# Reading the interface between a minibinder and a CBS domain protein

The surface this binder covers is mostly helical, with a patch of aliphatic and aromatic side chains bordered by charged residues and loops. It belongs to a CBS domain-containing protein from Bacillales, and the 84-residue minibinder meets it mainly through its first and fourth helices. All structures and binding effects described here are computed predictions, and none is an experimental measurement.

Target sequence: MAKTLKDIMSTDIVTVTLEEHIYGIALKMKEHDTGFIPVVEGRKLIGVVTDRDLVVRGYAEKHSGSTSVTEVMTKDIQTVTPDTTVDEAAKLMAKDQIRRLPVVENGELVGVVAIGDLAVRSSYEDEAGQALSEISENHATQNL

Starting binder: MTRKEKRRRMNSISAFHLRGLLEAETDEQRYRIFLRAARQAAALVDSPAIERELREVEEKGLEGEHERLARLALAMIDWLDAND

Predicted structure:
Amino acid sequence: MAKTLKDIMSTDIVTVTLEEHIYGIALKMKEHDTGFIPVVEGRKLIGVVTDRDLVVRGYAEKHSGSTSVTEVMTKDIQTVTPDTTVDEAAKLMAKDQIRRLPVVENGELVGVVAIGDLAVRSSYEDEAGQALSEISENHATQNL
Amino acid sequence: MTRKEKRRRMNSISAFHLRGLLEAETDEQRYRIFLRAARQAAALVDSPAIERELREVEEKGLEGEHERLARLALAMIDWLDAND
Repeated sequence: MAKTLKDIMSTDIVTVTLEEHIYGIALKMKEHDTGFIPVVEGRKLIGVVTDRDLVVRGYAEKHSGSTSVTEVMTKDIQTVTPDTTVDEAAKLMAKDQIRRLPVVENGELVGVVAIGDLAVRSSYEDEAGQALSEISENHATQNL
Repeated sequence: MTRKEKRRRMNSISAFHLRGLLEAETDEQRYRIFLRAARQAAALVDSPAIERELREVEEKGLEGEHERLARLALAMIDWLDAND
């Protein structure tokens, strides 16, 4: 059986709500070692914000740290489901040049998968993952 | 230093820099935040883009620096994306 995102996705998801400001988002990115934070209302995915968004849409446009997350987030979000296969997710990331995918089920955010998560799977060989597969086979890089 | 630890430290530098830029009230504060971040990042990784940004500020100061500060932030983010 082809491996699905349910088996590899992160379910301990760092999120913010619409009441958050870009200063607080930058702090959460540091605290949780992430450059990608979904914006939610309850469990419903509203948008996503990246560290690049904070630079390009926040700082570069001369917004202050008190600027609402809504000024920097992306609402038109590509999502997948837990039943999406790893190969399907990898193709989608390559096609759209994205490195993170929110995983949504029944309108609710249930996980996030990163392109690096796909590279540590050892059951697949494809062109997009080959260099990362070599990195994953090096024990010092995968578990540290 | 492991790749995972190096990436974690770069993320910490990048996030600190970005937060500092969003909070800074004066150009002097921005300059101090930039130099700290650029020097730490350049010492941590081999990145021509980061080295270039550090060199330019050390030589020219922060004239035109809104764009320079953004470029350092993007150079660190680019490195993080390439080393995901």

Each candidate makes one substitution in the reference, meaning the best design so far, and is judged against it.

## The two contact helices

What happens when I77L exchanges isoleucine for its isomer in the binder's fourth helix? Predicted binding is weaker. Either side chain rests against target Asp51 and Arg52, although binder Asn11 loses its packing with target Asp33. Since size and hydrophobicity hardly change, the site may prefer isoleucine's shape, which branches close to the backbone.

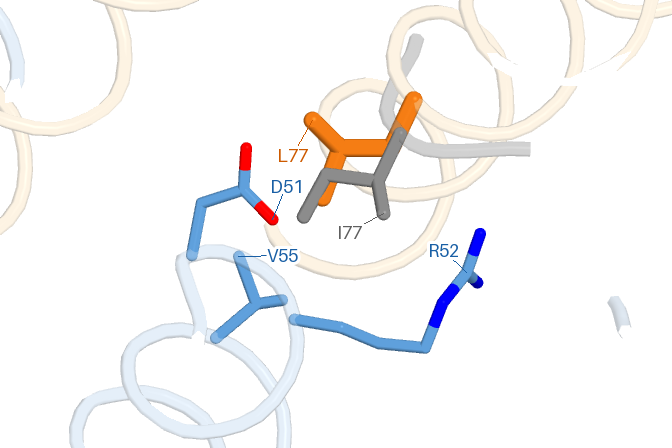
I77L is shown with the old side chain in gray, the new one in orange, and target Asp51, Arg52 and Val55 in blue. These views use one predicted model apiece and draw its polar contacts as dashes; the description keeps to bonds found in a majority of the models.

How does the opposite exchange, L18I, fare in the first helix? The modelled interface improves, and this candidate becomes the reference. Isoleucine keeps leucine's contacts with target Leu54 and Val55 and also reaches Asp51. That added packing plausibly outweighs a contact lost between binder Arg19 and target Ala26.

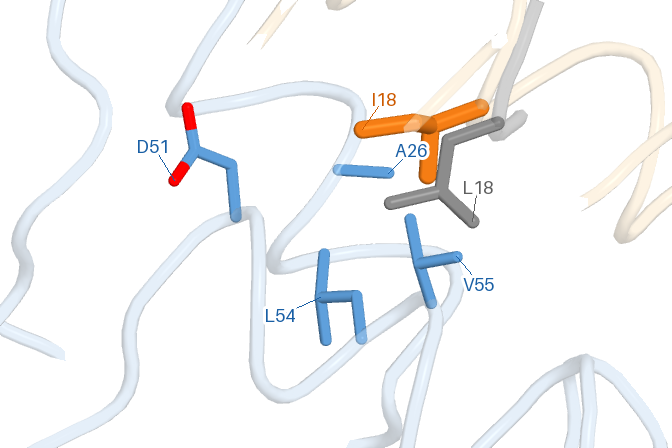
L18I is shown among target Ala26, Asp51, Leu54 and Val55.

## Outlying positions and the fourth helix's alanines

Does V45N, which puts a polar amide in a binder loop, make a difference? It is predicted to be harmful. Neither valine nor asparagine holds a lasting contact with the target, so the interface offers no direct explanation.

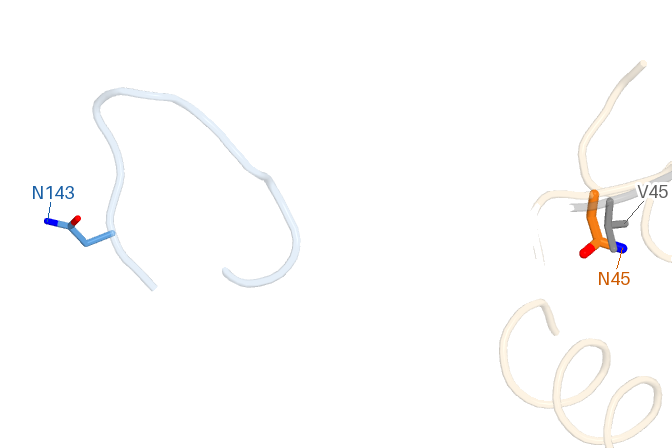
V45N is shown with target Asn143.

What does a larger hydrophobic side chain do in the fourth helix, as in A73L? The modelled interface deteriorates. Leucine touches target Val55 just as alanine does, but binder Ile18 loses touch with target Asp51, and binder Asp84 loses its salt bridge to target Arg99. The extra bulk may nudge the partners out of alignment.

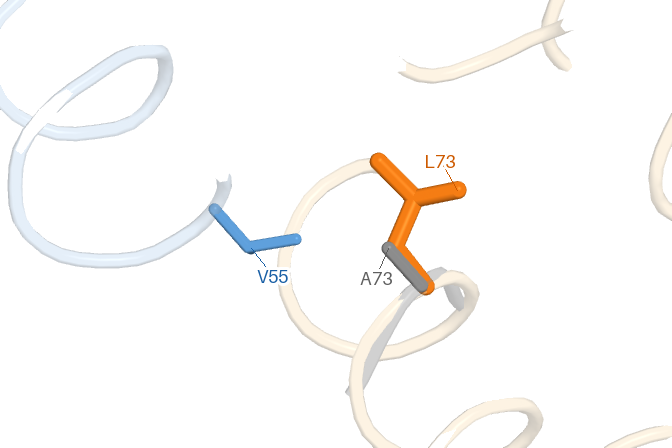
A73L is shown beside target Val55.

Near the start of the first helix, R3N removes a positive charge: does that matter? Predicted binding is essentially unchanged, and the reference stays. Neither residue engages the target consistently, which fits a position outside the interface.

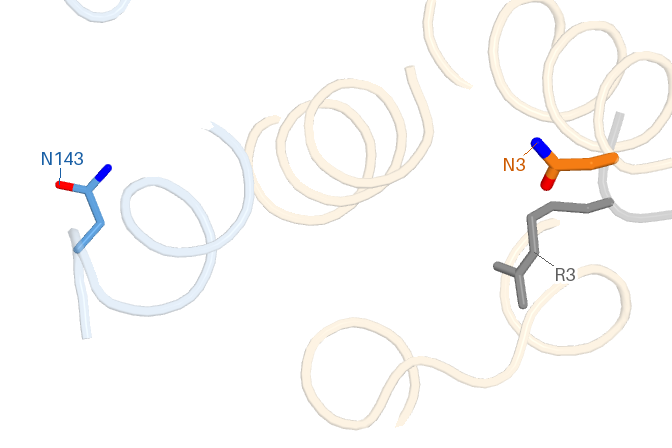
R3N is shown with target Asn143.

How is a long, flexible side chain received in the fourth helix with A70M? The substitution is predicted to be harmless, but brings no advantage and is not kept. Methionine retains alanine's packing against target Tyr59 and extends to Ala60. There appears to be room here, though an added contact need not mean a better design.

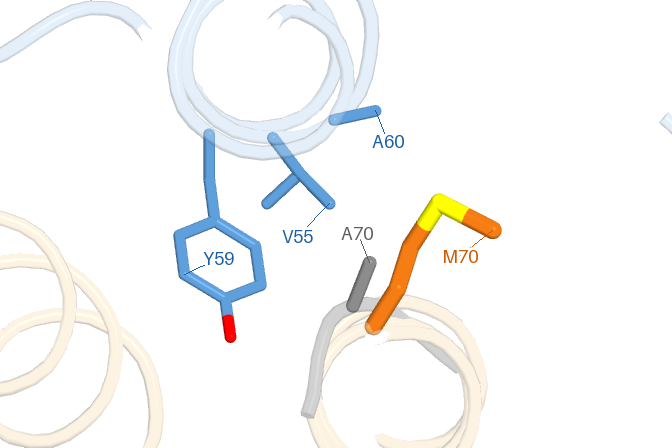
A70M is shown with target Val55, Tyr59 and Ala60.

What about adding a negative charge to a binder loop with S47D? The modelled interface is about as good as before, so the reference stands. Serine has no persistent partner on the target, and aspartate finds none either.

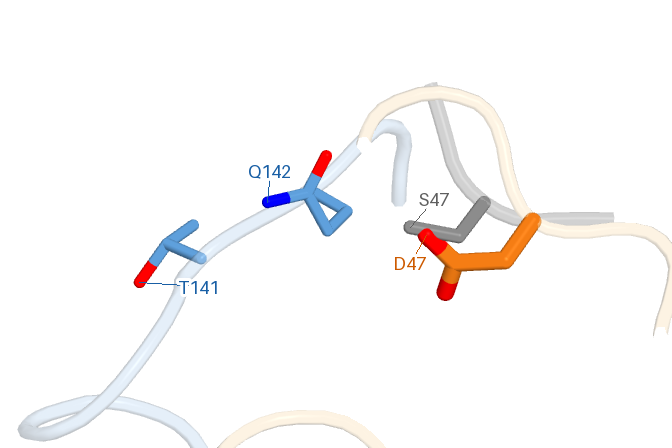
S47D is shown with target Thr141 and Gln142.

## The target's charged side chains

What follows when F16T replaces an aromatic ring in the first helix with a small polar side chain? This candidate is predicted to bind more tightly and becomes the reference, carrying L18I with it. Phenylalanine lies against target Lys30, whereas threonine forms a hydrogen bond to it. A hydroxyl can accept such a bond from lysine's charged tip, which probably makes it the better partner.

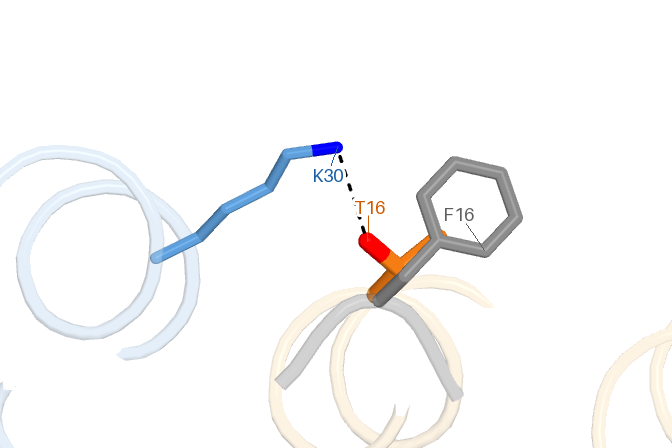
F16T is shown beside target Lys30.

Back in the fourth helix, what is the effect of the acidic substitution I77E? Predicted binding is far weaker. Isoleucine fits against target Asp51 and Arg52, but with glutamate the binder cannot be placed reliably, so its contacts are unknown. Although pairing with Arg52 might look attractive, repulsion from Asp51 and the cost of burying a charge may dominate. Charged residues also have nonpolar stems, and these may be what isoleucine uses.

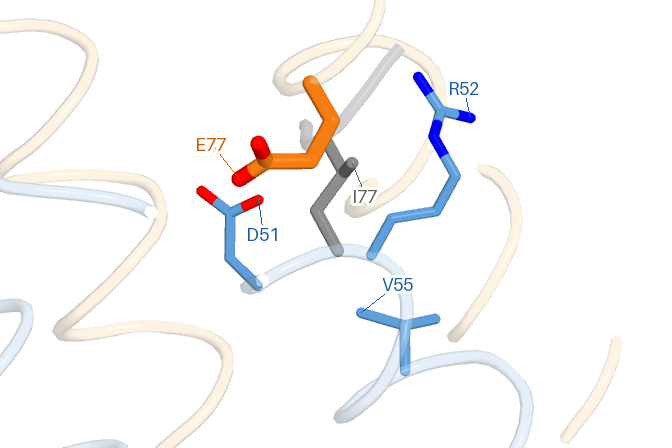
I77E is shown with target Asp51, Arg52 and Val55.

One turn along that helix, how does L80H compare with the reference? It is predicted to bind more weakly. Leucine only grazes target Asp51, histidine makes no sustained contact, and the salt bridge from binder Asp84 to target Arg100 disappears. Leucine may help position the end of the helix, a role that the more polar histidine would fill less well.

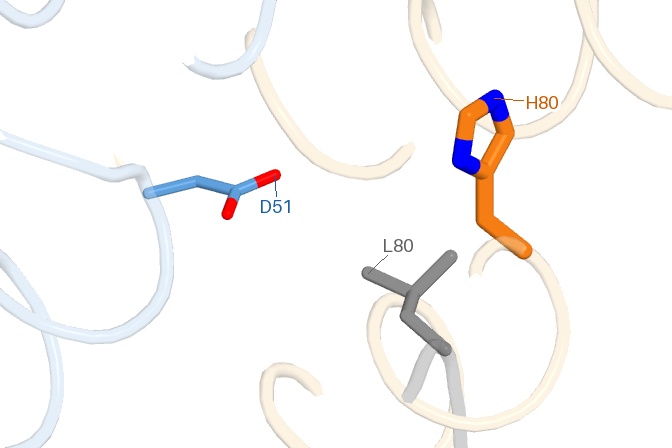
L80H is shown near target Asp51.

What does D78P do in the same helix? The modelled interface deteriorates sharply. Aspartate forms a salt bridge with target Arg52, while the proline candidate has no trustworthy bound arrangement. Proline lacks both the charge and the backbone amide hydrogen that a helix uses for hydrogen bonding. Either loss could matter, and this substitution cannot separate them.

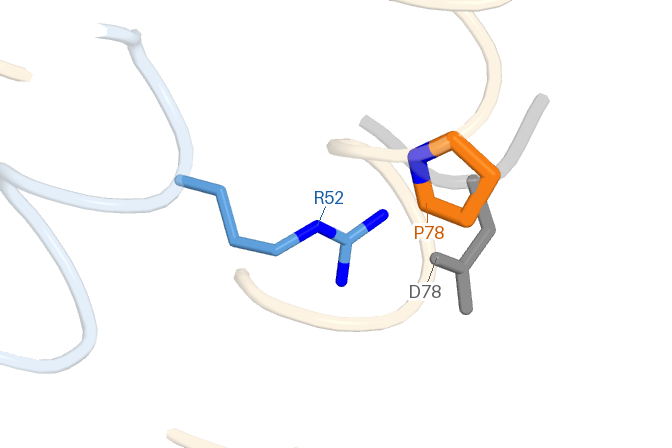
D78P is shown with target Arg52, with the candidate overlaid on the reference's pose.

## Along the first helix

How does the first helix respond to R19P? The substitution is predicted to be very harmful. In the current reference, arginine hydrogen-bonds to target Tyr23 and lies across Tyr23, Ala26 and Leu27. Proline keeps that packing without the hydrogen bond.

Elsewhere, binder Arg8, Ala15 and Ile18 lose their packing with target Asp33, Met29 and Val55, respectively. A new backbone hydrogen bond from binder Leu22 to target Gly65 and a contact from binder Arg30 to target Tyr59 do not compensate. Such widespread changes suggest that proline distorts the helix.

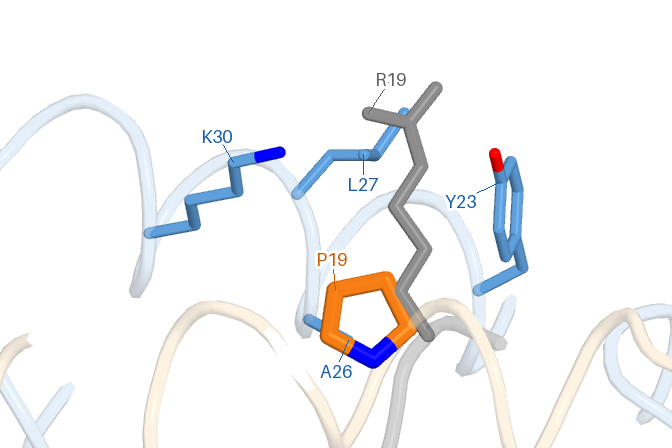
R19P is shown with target Tyr23, Ala26, Leu27 and Lys30.

Earlier in this helix, what comes of trading an amide for a ring through N11H? Predicted binding stays about level, and the reference is retained. Like asparagine, histidine packs against and hydrogen-bonds to target Asp33, but its bond to the target backbone moves from Met29 to Thr34, which it also touches. Packing is lost between binder Arg8 and target Asp33, and between binder Ala15 and target Met29, so gains and losses may cancel.

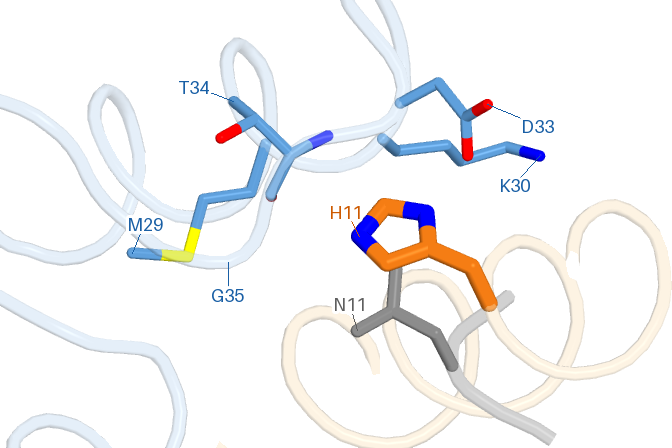
N11H is shown with target Met29, Lys30, Asp33, Thr34 and Gly35.

Does the smaller, more polar side chain of L21T shift the balance? The candidate is predicted to bind about as well as the reference and is not carried forward. Both residues lean on target Tyr59, suggesting that this contact does not require leucine's full bulk.

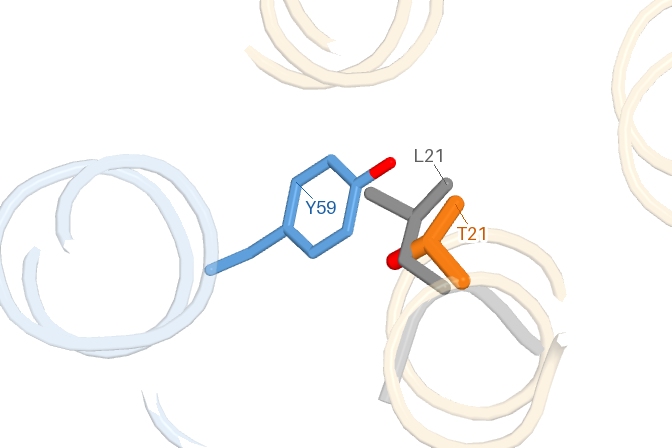
L21T is shown beside target Tyr59.

What happens when R19A trims a long, charged side chain to a methyl group? Predicted binding is stronger, and R19A joins L18I and F16T in the reference. Alanine still touches target Tyr23 but gives up arginine's hydrogen bond to it and the packing with Ala26 and Leu27. Meanwhile, binder Leu22 gains a backbone hydrogen bond to target Gly65.

A small, helix-favoring residue may let this segment settle more comfortably. Proline also loses the Tyr23 bond and gains the Gly65 bond, so the gap between the two candidates more likely reflects their effects on the helix.

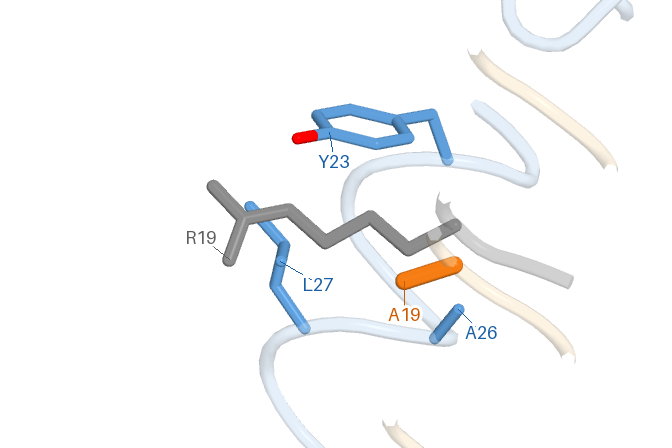
R19A is shown with target Tyr23, Ala26 and Leu27.

And how does L22R, which adds a positive charge near the end of this helix, fare? The modelled interface deteriorates, so leucine stays. It nestles among target Ile22, Tyr23 and Tyr59 while its backbone bonds to Gly65, whereas arginine keeps only the Tyr59 contact. This largely nonpolar recess seems poorly suited to a long, charged side chain.

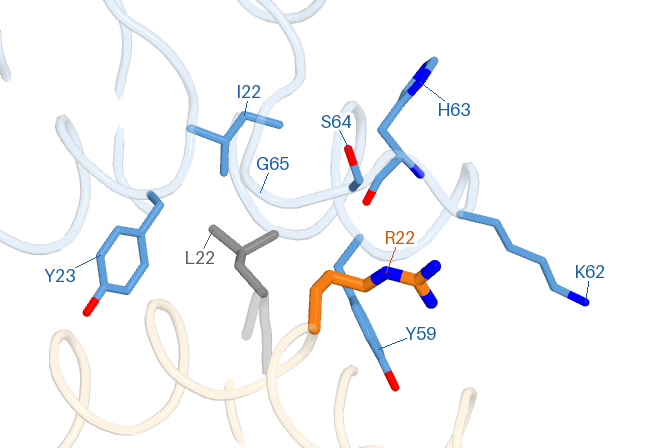
L22R is shown with target Ile22, Tyr23, Tyr59 and the loop from Lys62 to Gly65.

## The interface as a whole

The best design combines L18I, F16T and R19A, and is predicted to bind far more tightly than the start, with a confidently modelled interface.

Its sequence: MTRKEKRRRMNSISATHIAGLLEAETDEQRYRIFLRAARQAAALVDSPAIERELREVEEKGLEGEHERLARLALAMIDWLDAND

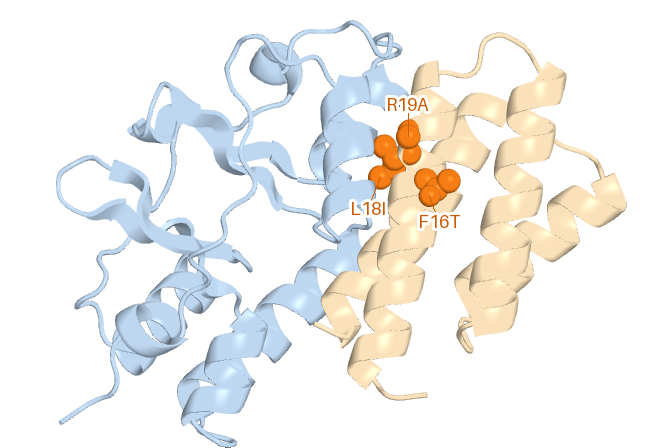
The final complex is shown with the target in pale blue, the binder in pale orange and the side chains changed by F16T, L18I and R19A as orange spheres.

The predictions favor a binder that covers the target's nonpolar patch with well-fitted side chains. On the first helix, that means isoleucine at 18 against target Asp51, Leu54 and Val55, and leucine at 22 among target Ile22, Tyr23 and Tyr59. Alanine is favored at binder position 19, as is threonine at 16, where it can hydrogen-bond to target Lys30.

On the fourth helix, the predictions favor a small residue at 73, isoleucine at 77 and leucine at 80. Acidic binder residues complete the modelled interface, with Asp78 pairing with target Arg52, Asp81 with Arg52 and Arg99, and Asp84 with Arg99 and Arg100, although only Asp78 is varied here.

Binder positions 3, 11, 21, 47 and 70 tolerate the substitutions tried. The predictions argue most strongly against proline within either contact helix and glutamate at 77, and they also disfavor arginine at 22, leucine at 73 or 77, histidine at 80 and asparagine at 45.